The target is a helix-turn-helix type 11 domain-containing protein from Prevotellaceae, possibly just one domain of it. Its site in this run combined a helical face bearing basic and hydrophobic side chains with neighboring strands and loops.

Target sequence: MELRNEIHRLNSLHRLIKMCNTGSPDELAHKLHISKRHLYNVLDDLRALGAKIDYSRSDYTFYYTNSFELHLVLII

The binder was a 120-residue nanobody, starting from: DVQLVESGGGLVQPGGSLRLSCAASGDISSLNRMGWYRQAPGKQRELVATIASDGGTIYADSVKGRFTISRDNAKNTVYLQMNSLRPEDTAVYYCNAIKALSVDYTEDYWGQGTLVTVSS

In silico complex, binder last:
Amino acid sequence: MELRNEIHRLNSLHRLIKMCNTGSPDELAHKLHISKRHLYNVLDDLRALGAKIDYSRSDYTFYYTNSFELHLVLII
Amino acid sequence: DVQLVESGGGLVQPGGSLRLSCAASGDISSLNRMGWYRQAPGKQRELVATIASDGGTIYADSVKGRFTISRDNAKNTVYLQMNSLRPEDTAVYYCNAIKALSVDYTEDYWGQGTLVTVSS
Repeated sequence: MELRNEIHRLNSLHRLIKMCNTGSPDELAHKLHISKRHLYNVLDDLRALGAKIDYSRSDYTFYYTNSFELHLVLII
Repeated sequence: DVQLVESGGGLVQPGGSLRLSCAASGDISSLNRMGWYRQAPGKQRELVATIASDGGTIYADSVKGRFTISRDNAKNTVYLQMNSLRPEDTAVYYCNAIKALSVDYTEDYWGQGTLVTVSS
């Protein structure tokens, strides 16, 4: 259960960043139903996987600066 | 089954200008964002600029004020006007389009690339 929720959260975060549609850090944490501390930890997890992530204050979004792709599936 | 065709690359002197075009065709109904990436030899492919269907733009810091992305929704074409070109802008430029499959999933489409060389 908790692993499925984390995979869903990572995929959702990835989609929002990729589409440049995250909102502010507070708004993004609210969308994901997590704390801001947890959000920054997940962003750091994406960075550890090779993502380069910046934030746009004018567009209120996180975005990738590299061509990062995430393909997380649960194979049971 | 989205096809992206880039054009407009070439050799230009520092300080010069080029305009890149990328035409999208095929199953284009769900393309939410189009943009340009570039890859220099030995480097990771990096974002240059991206534009949403509503016209919202994001630029890499290295190109702000010099490059302008625009979109013609009727032609399903995006353009990159590159001004004040520098040798560090030398790269293969790739058109990218992002198709929204669901709230959780997207699919990327890439062109084959067009070479831009900035050299005196």

All structures and binding changes described here were predicted by computation, not observed in experiments. Numbering runs sequentially along each chain rather than following an antibody scheme. Mutations always belong to the binder, and each variant was made from the template, meaning the best design up to that point.

## Variant 1: R33→M

In CDR1, R33 lay against target M19 and C20 and hydrogen-bonded to the M19 backbone. The R33→M mutation was predicted to compromise affinity. No reliable bound arrangement emerged, but methionine's side chain cannot donate that hydrogen bond, which may explain the loss.

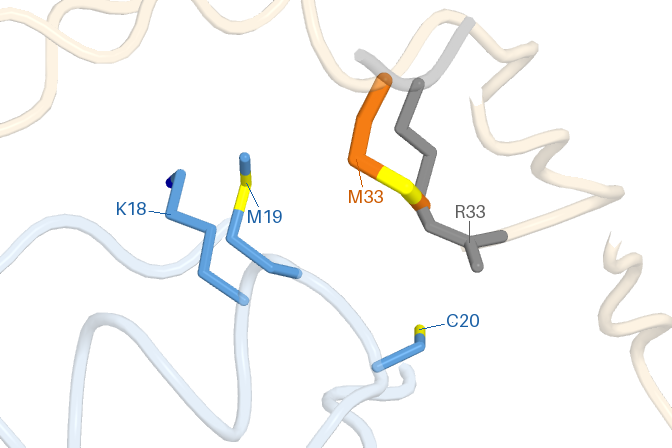
R33→M beside target K18, M19 and C20, with the old side chain gray, the new one orange and target residues blue. Dashes in these pictures mark polar contacts in a single prediction; some don't hold up in repeat predictions, and the text doesn't count them.

## Variant 2: R33→M and D108→S

R33→M was next paired with D108→S in CDR3, where the aspartate had formed a salt bridge with target K18 while sitting near the like-charged target E69. Predicted engagement fell far below the template's, and the binder's placement was uncertain. Since R33→M alone had cost less, losing the salt bridge plausibly added to the damage.

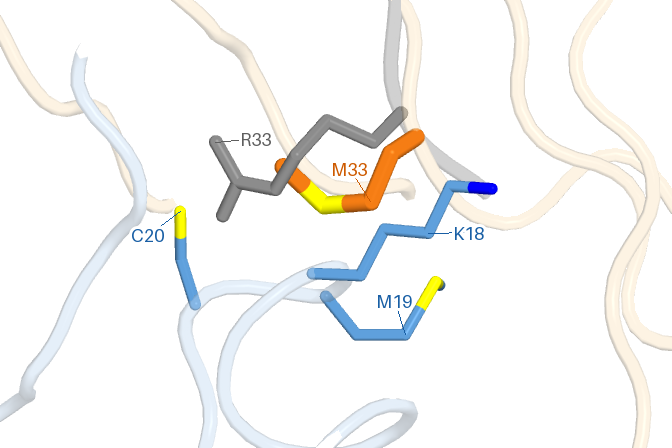
R33→M with target K18, M19 and C20.

## Variant 3: T50→Y and T106→V

T50 in CDR2 had grazed target C20, and T106 in CDR3 had rested on target M19. With T50→Y and T106→V, binding was expected to be looser. The complex could not be modelled with confidence, so contacts offered no explanation, and this variant alone could not separate the two mutations.

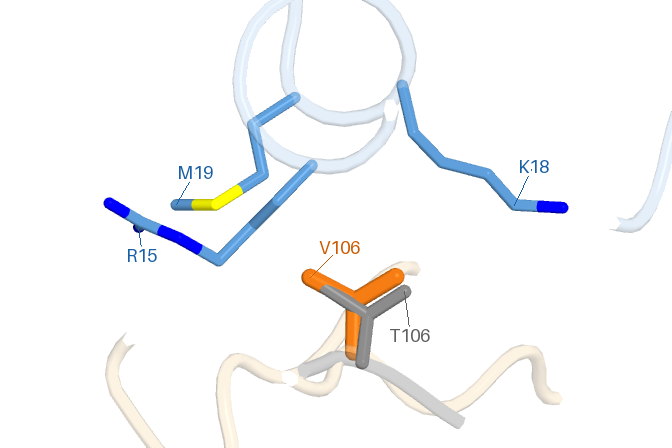
T106→V with target R15, K18 and M19.

## Variant 4: Y59→L and Y105→D

Both tyrosines were peripheral: Y59 in CDR2 brushed target Y63, and Y105 in CDR3 brushed target N11 and R15. The Y59→L and Y105→D mutations were predicted to spare affinity.

Their replacements stayed on the margin, suggesting that neither ring contributed much. Elsewhere, binder T106 gained a hydrogen bond to target K18, and binder D61 came near the similarly negative target D54.

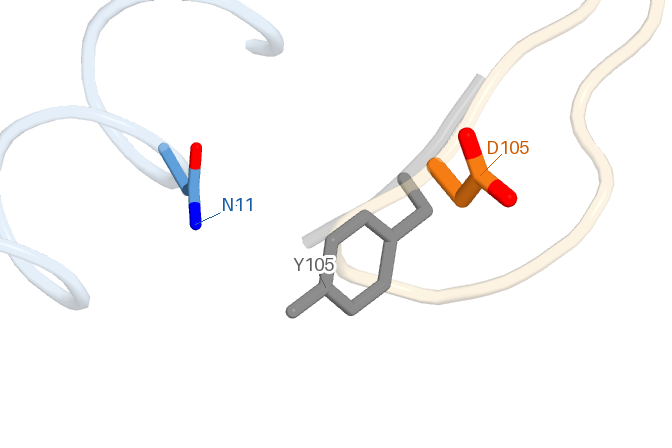
Y105→D with target N11.

## Variant 5: A100→E and V103→P

In CDR3, A100 had only just reached target R15, to which V103 made a backbone hydrogen bond. A100→E with V103→P improved computed engagement, and this variant became the template.

E100 now lay along target R15 and formed a salt bridge with it, while P103 kept the backbone bond. Glutamate offers both reach and a complementary charge, a plausible source of the gain, although the proline had changed at the same time.

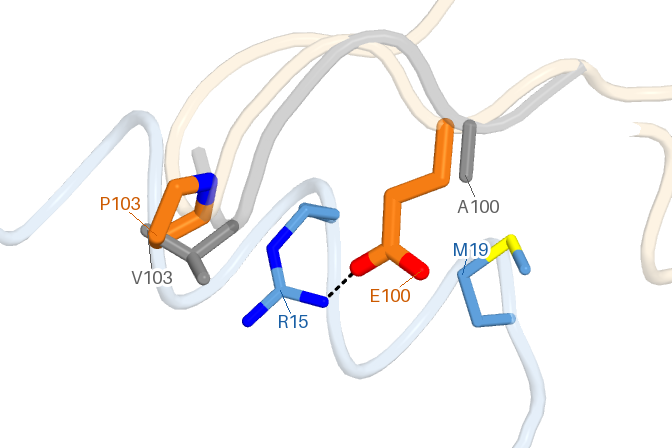
A100→E and V103→P with target R15 and M19.

## Variant 6: P103→F and D108→L

P103→F altered the residue whose backbone bonded to target R15, and D108→L replaced the charged partner of target K18. The modelled binding was far looser than the template's.

The nanobody docked differently, with L108 against target Y63 and F103 making no lasting contact. The new hydrophobic contact apparently could not replace the lost polar ones, though either mutation might have driven the shift.

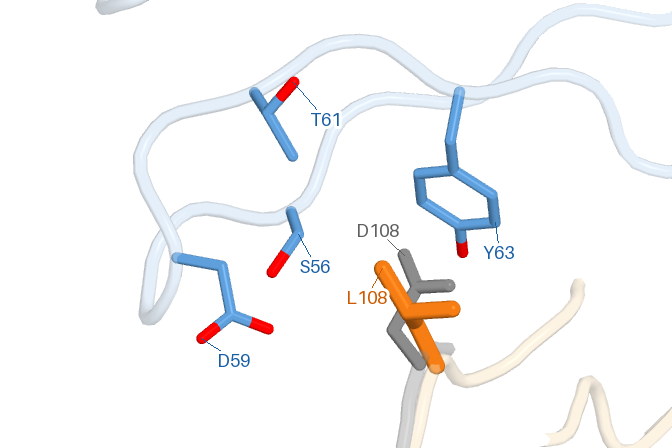
D108→L with target S56, D59, T61 and Y63, the old binder superimposed on the new pose.

## Variant 7: R33→K and T57→I

R33 had held the backbone of target M19, while T57 in CDR2 skimmed target D59. The R33→K and T57→I mutations lowered predicted affinity.

K33 still rested on target M19 and C20 but lacked the hydrogen bond, and I57 remained marginal. Binder I58 gained contact with target D59, and binder T106 traded packing against target R15 for a hydrogen bond to target K18. Positive charge alone seemed not to reproduce arginine's role, although I57 could have contributed.

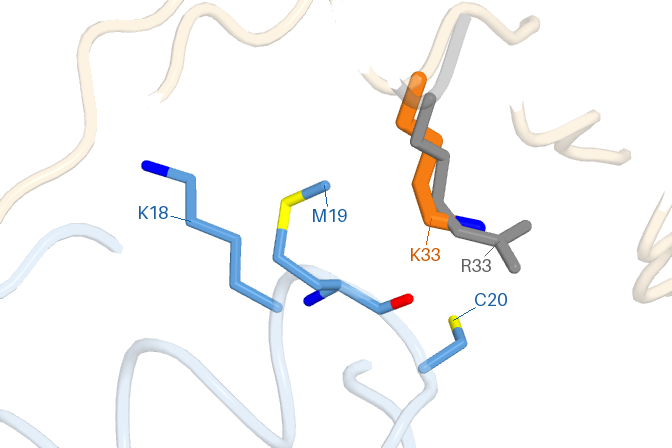
R33→K with target K18, M19 and C20.

## Variant 8: P103→V

P103→V restored the starting residue where proline had made a backbone hydrogen bond to target R15. Predicted engagement was comparable to that of the template, which kept its proline.

Valine made the same bond. This variant differed from the starting design only by A100→E, so the glutamate probably accounted for the gain in variant 5. Reverting one mutation is a useful way to untangle a pair.

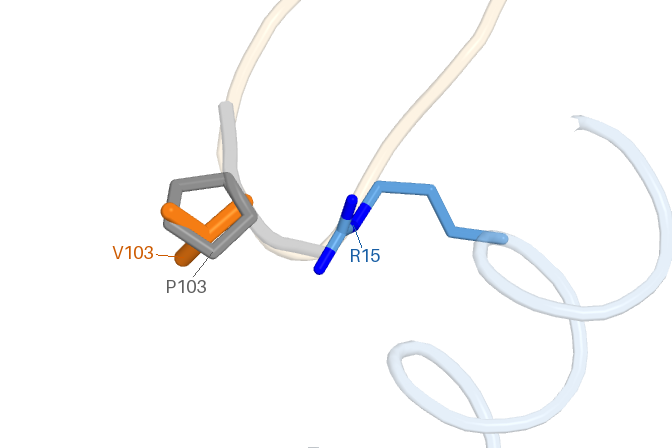
P103→V with target R15.

## Variant 9: N32→T and T106→S

N32 in CDR1 had leaned on target M19, and T106 on target R15 and M19. N32→T with T106→S was expected to bind more loosely than the template.

T32 kept its contact, but S106 only grazed target R15 and K18. Serine lacks threonine's methyl group, so thinner packing was a likely cause, though an effect of T32 could not be excluded.

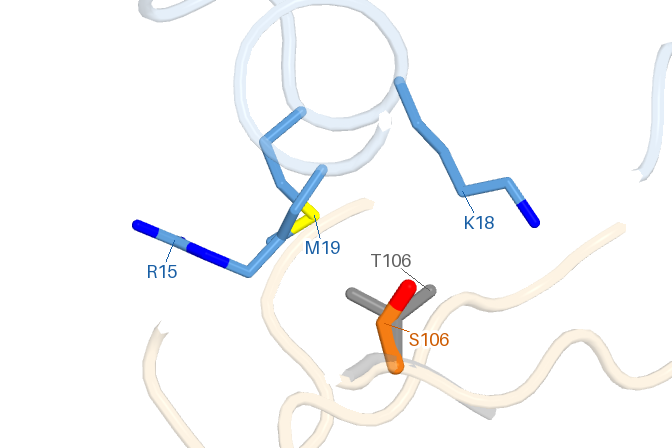
T106→S with target R15, K18 and M19.

## Variant 10: D104→S

D104 in CDR3 had hydrogen-bonded to target H8. The D104→S mutation left predicted affinity about the same. Serine lost that bond and merely brushed target R15. Polar groups can also bond to water, which may be why this interaction was worth so little.

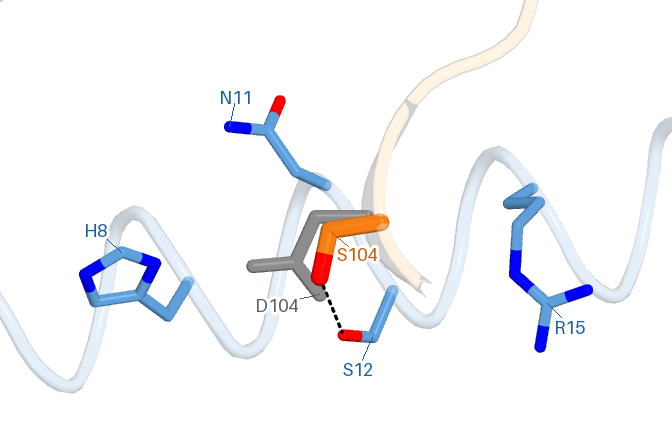
D104→S with target H8, N11, S12 and R15.

## Variant 11: I58→K and D108→R

I58 in CDR2 had nestled against target C20 and Y63, and D108 had paired with target K18. I58→K with D108→R sharply reduced computed engagement.

No trustworthy complex was obtained. In the template's arrangement, lysine would have put a charge on a hydrophobic patch, and arginine would have faced the positive target K18. Either could have been costly.

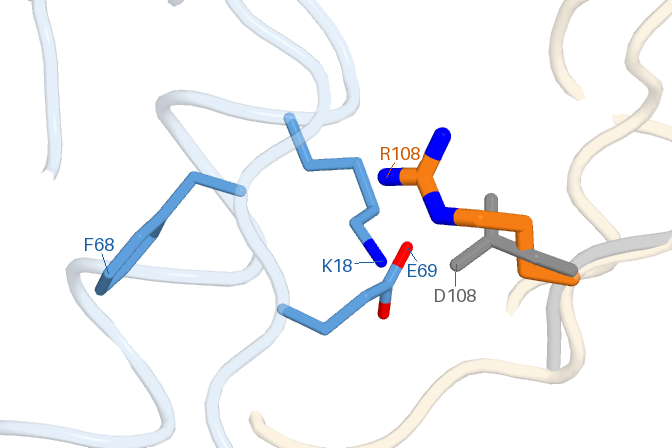
D108→R with target K18, F68 and E69, the variant superimposed on the earlier design's pose.

## Variant 12: R33→M

R33→M was now made in the template carrying E100 and P103, where arginine still bonded to the backbone of target M19. Binding was predicted to be far looser.

M33 preserved the packing against target M19 and C20, and binder I58 picked up target D59. Nothing replaced the backbone hydrogen bond, making its absence the likeliest explanation.

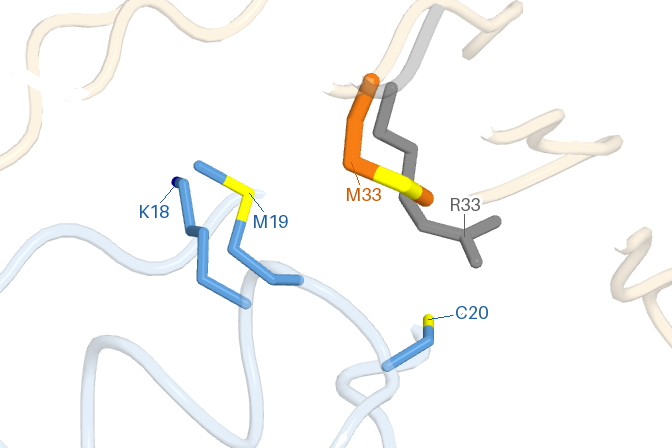
R33→M beside target K18, M19 and C20.

## Variant 13: R33→S

R33→S put a small polar residue where arginine had spanned target M19 and C20. The mutation severely compromised predicted affinity, and the binding geometry was left unresolved. Serine can donate a hydrogen bond, but was probably too short to supply either that bond or the packing.

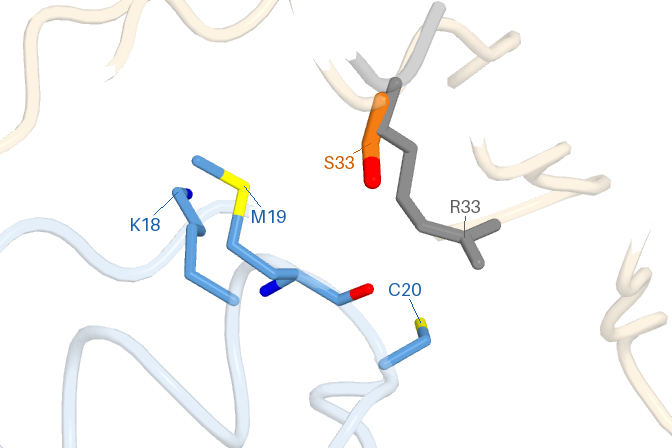
R33→S with target K18, M19 and C20.

## Variant 14: D104→N and Y105→R

D104 had bonded to target H8, while Y105 lightly touched target N11 and R15. After D104→N and Y105→R, modelled engagement was comparable to the template's. N104 only skimmed target R15, and R105 found no stable partner. As in variants 4 and 10, this stretch of CDR3 appeared tolerant.

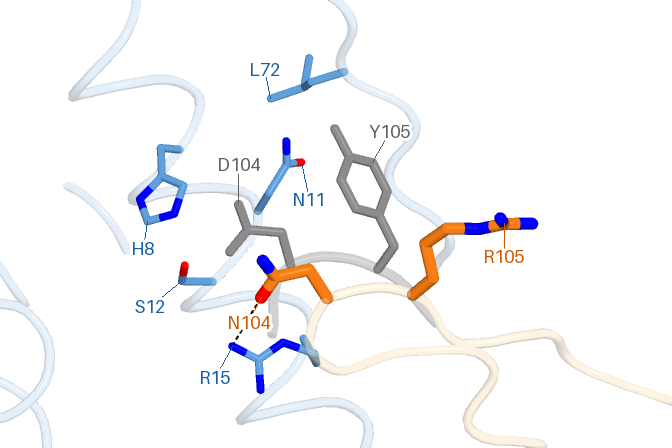
D104→N and Y105→R with target H8, N11, S12, R15 and L72.

## Variant 15: T106→V

T106 had rested against target R15 and M19, and T106→V exchanged its hydroxyl for a methyl group. The variant was predicted to bind more tightly and became the template.

V106 lay against target R15 and K18, whose long hydrocarbon stems may suit a nonpolar neighbor despite their charged tips. Binder Y105 also gained contact with target H71, while target E69 gained packing from binder D108 and a hydrogen bond from framework W110. In hindsight, T50→Y was the likelier liability in variant 3, although the template had since changed.

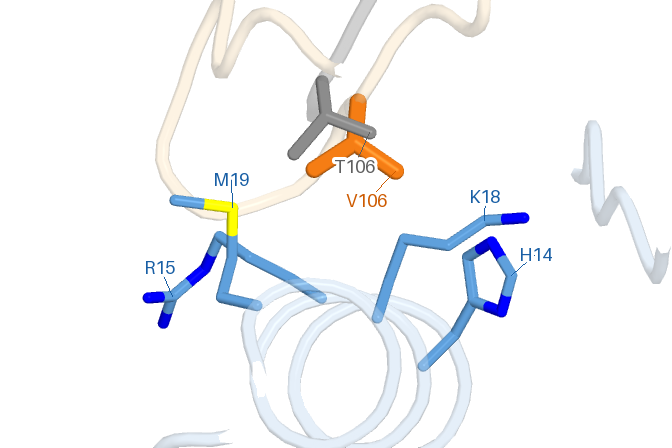
T106→V with target H14, R15, K18 and M19.

## Variant 16: R33→M and G56→R

R33 still hydrogen-bonded to the backbone of target M19, whereas G56 in CDR2 had no consistent contact. Together, R33→M and G56→R boosted predicted affinity, and both were carried forward.

M33 kept the packing against target M19 and C20, while R56 hydrogen-bonded to both their backbones and lay against target N21. Binder I58 gained target D59, although binder E100 lost its salt bridge and V106 its contact with target K18. Because R33→M alone had twice fared poorly, R56 probably compensated by taking over the backbone bonding from another loop.

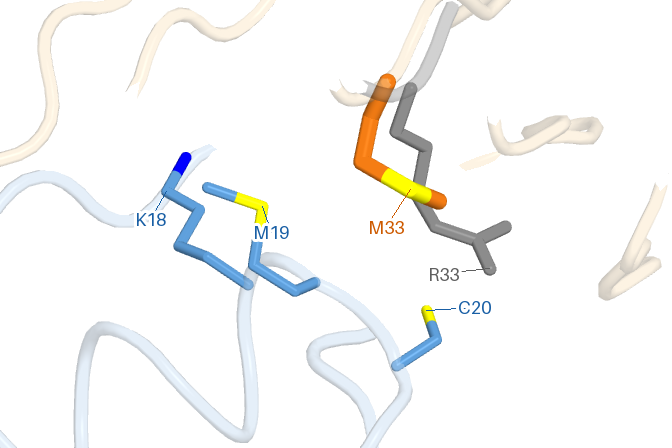
R33→M near target K18, M19 and C20.

## Variant 17: S29→F and L101→I

Neither S29 in CDR1 nor L101 in CDR3 had maintained contact with the target. S29→F with L101→I left computed engagement essentially unchanged. The new residues made no persistent contact either, so the added aromatic ring presumably had nothing to bury itself against.

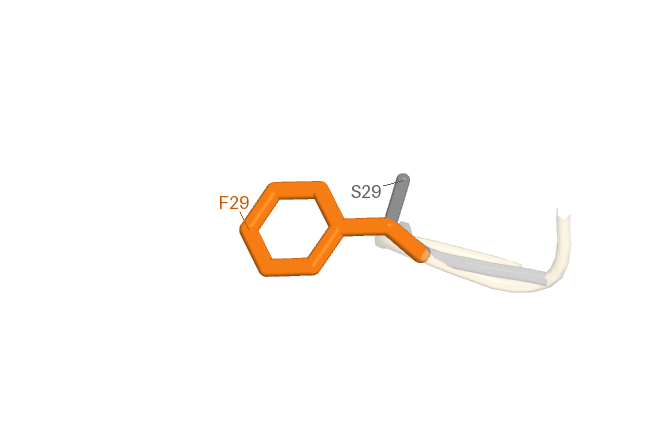
S29→F, with no target residue near enough to be drawn.

## Variant 18: R56→K and D108→E

R56 had bonded to the backbones of target M19 and C20, and D108 had paired with target K18. R56→K and D108→E each conserved charge. Binding was predicted to be far looser than the template's.

K56 kept the bond to target C20, lost that to M19, and lay against target D59 instead of N21. E108 retained the salt bridge. Binder E100 regained its own, but binder W110 lost its bond to target E69, and D104 its packing against target N11. Lysine probably could not match arginine's broad hydrogen-bonding group, though the longer acid at 108 may also have mattered.

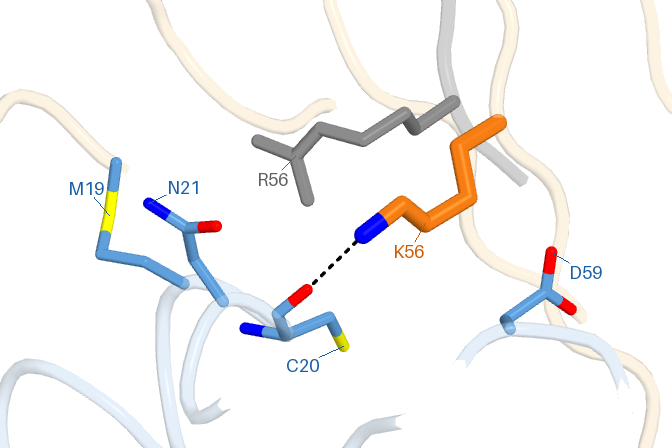
R56→K with target M19, C20, N21 and D59.

## The final design and the target's preferences

The best design was variant 16, which carried R33→M, G56→R, A100→E, V103→P and T106→V. It was predicted to bind far better than the starting nanobody, with a confidently modelled interface.

Final sequence: DVQLVESGGGLVQPGGSLRLSCAASGDISSLNMMGWYRQAPGKQRELVATIASDGRTIYADSVKGRFTISRDNAKNTVYLQMNSLRPEDTAVYYCNAIKELSPDYVEDYWGQGTLVTVSS

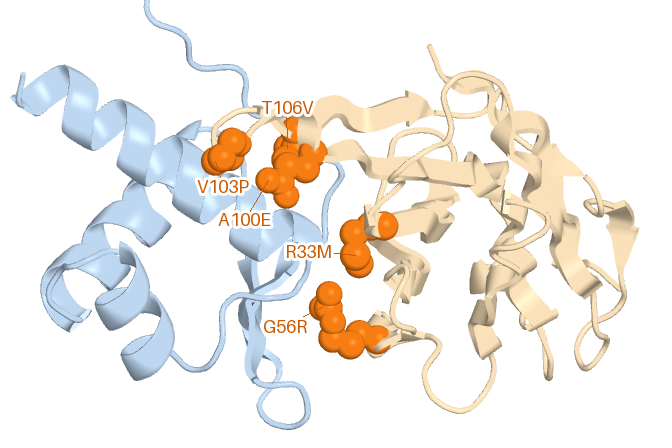
The final complex, with the target pale blue, the binder pale orange and side chains that differ from the start as orange spheres.

The predictions most clearly favored a binder arginine that reached the backbone of target M19, either from position 33 or from 56, where it also bonded to target C20. Methionine at 33 was acceptable only alongside R56. Binder N32, I58 and I98 supplied the surrounding packing.

Along the target helix, the predictions favored glutamate at binder position 100 and a compact hydrophobic valine at 106, both against target R15, although the glutamate's salt bridge did not persist. They also supported keeping aspartate at 108 opposite target K18: every variant that replaced it fared far worse, though each carried a second mutation. Framework residues Y37, Q44, R45, L47 and W110 met the target mainly between Y63 and E69, but were never varied.

Binder positions 29, 59, 101, 104 and 105 tolerated the substitutions tried, and 103 accepted proline or valine. The predictions argued against leaving the target M19 backbone without a partner and against assuming that equal charge makes an equal substitute. More tentatively, since these came in pairs, they disfavored serine at 106, lysine at 58, and aromatic bulk at 50 or 103.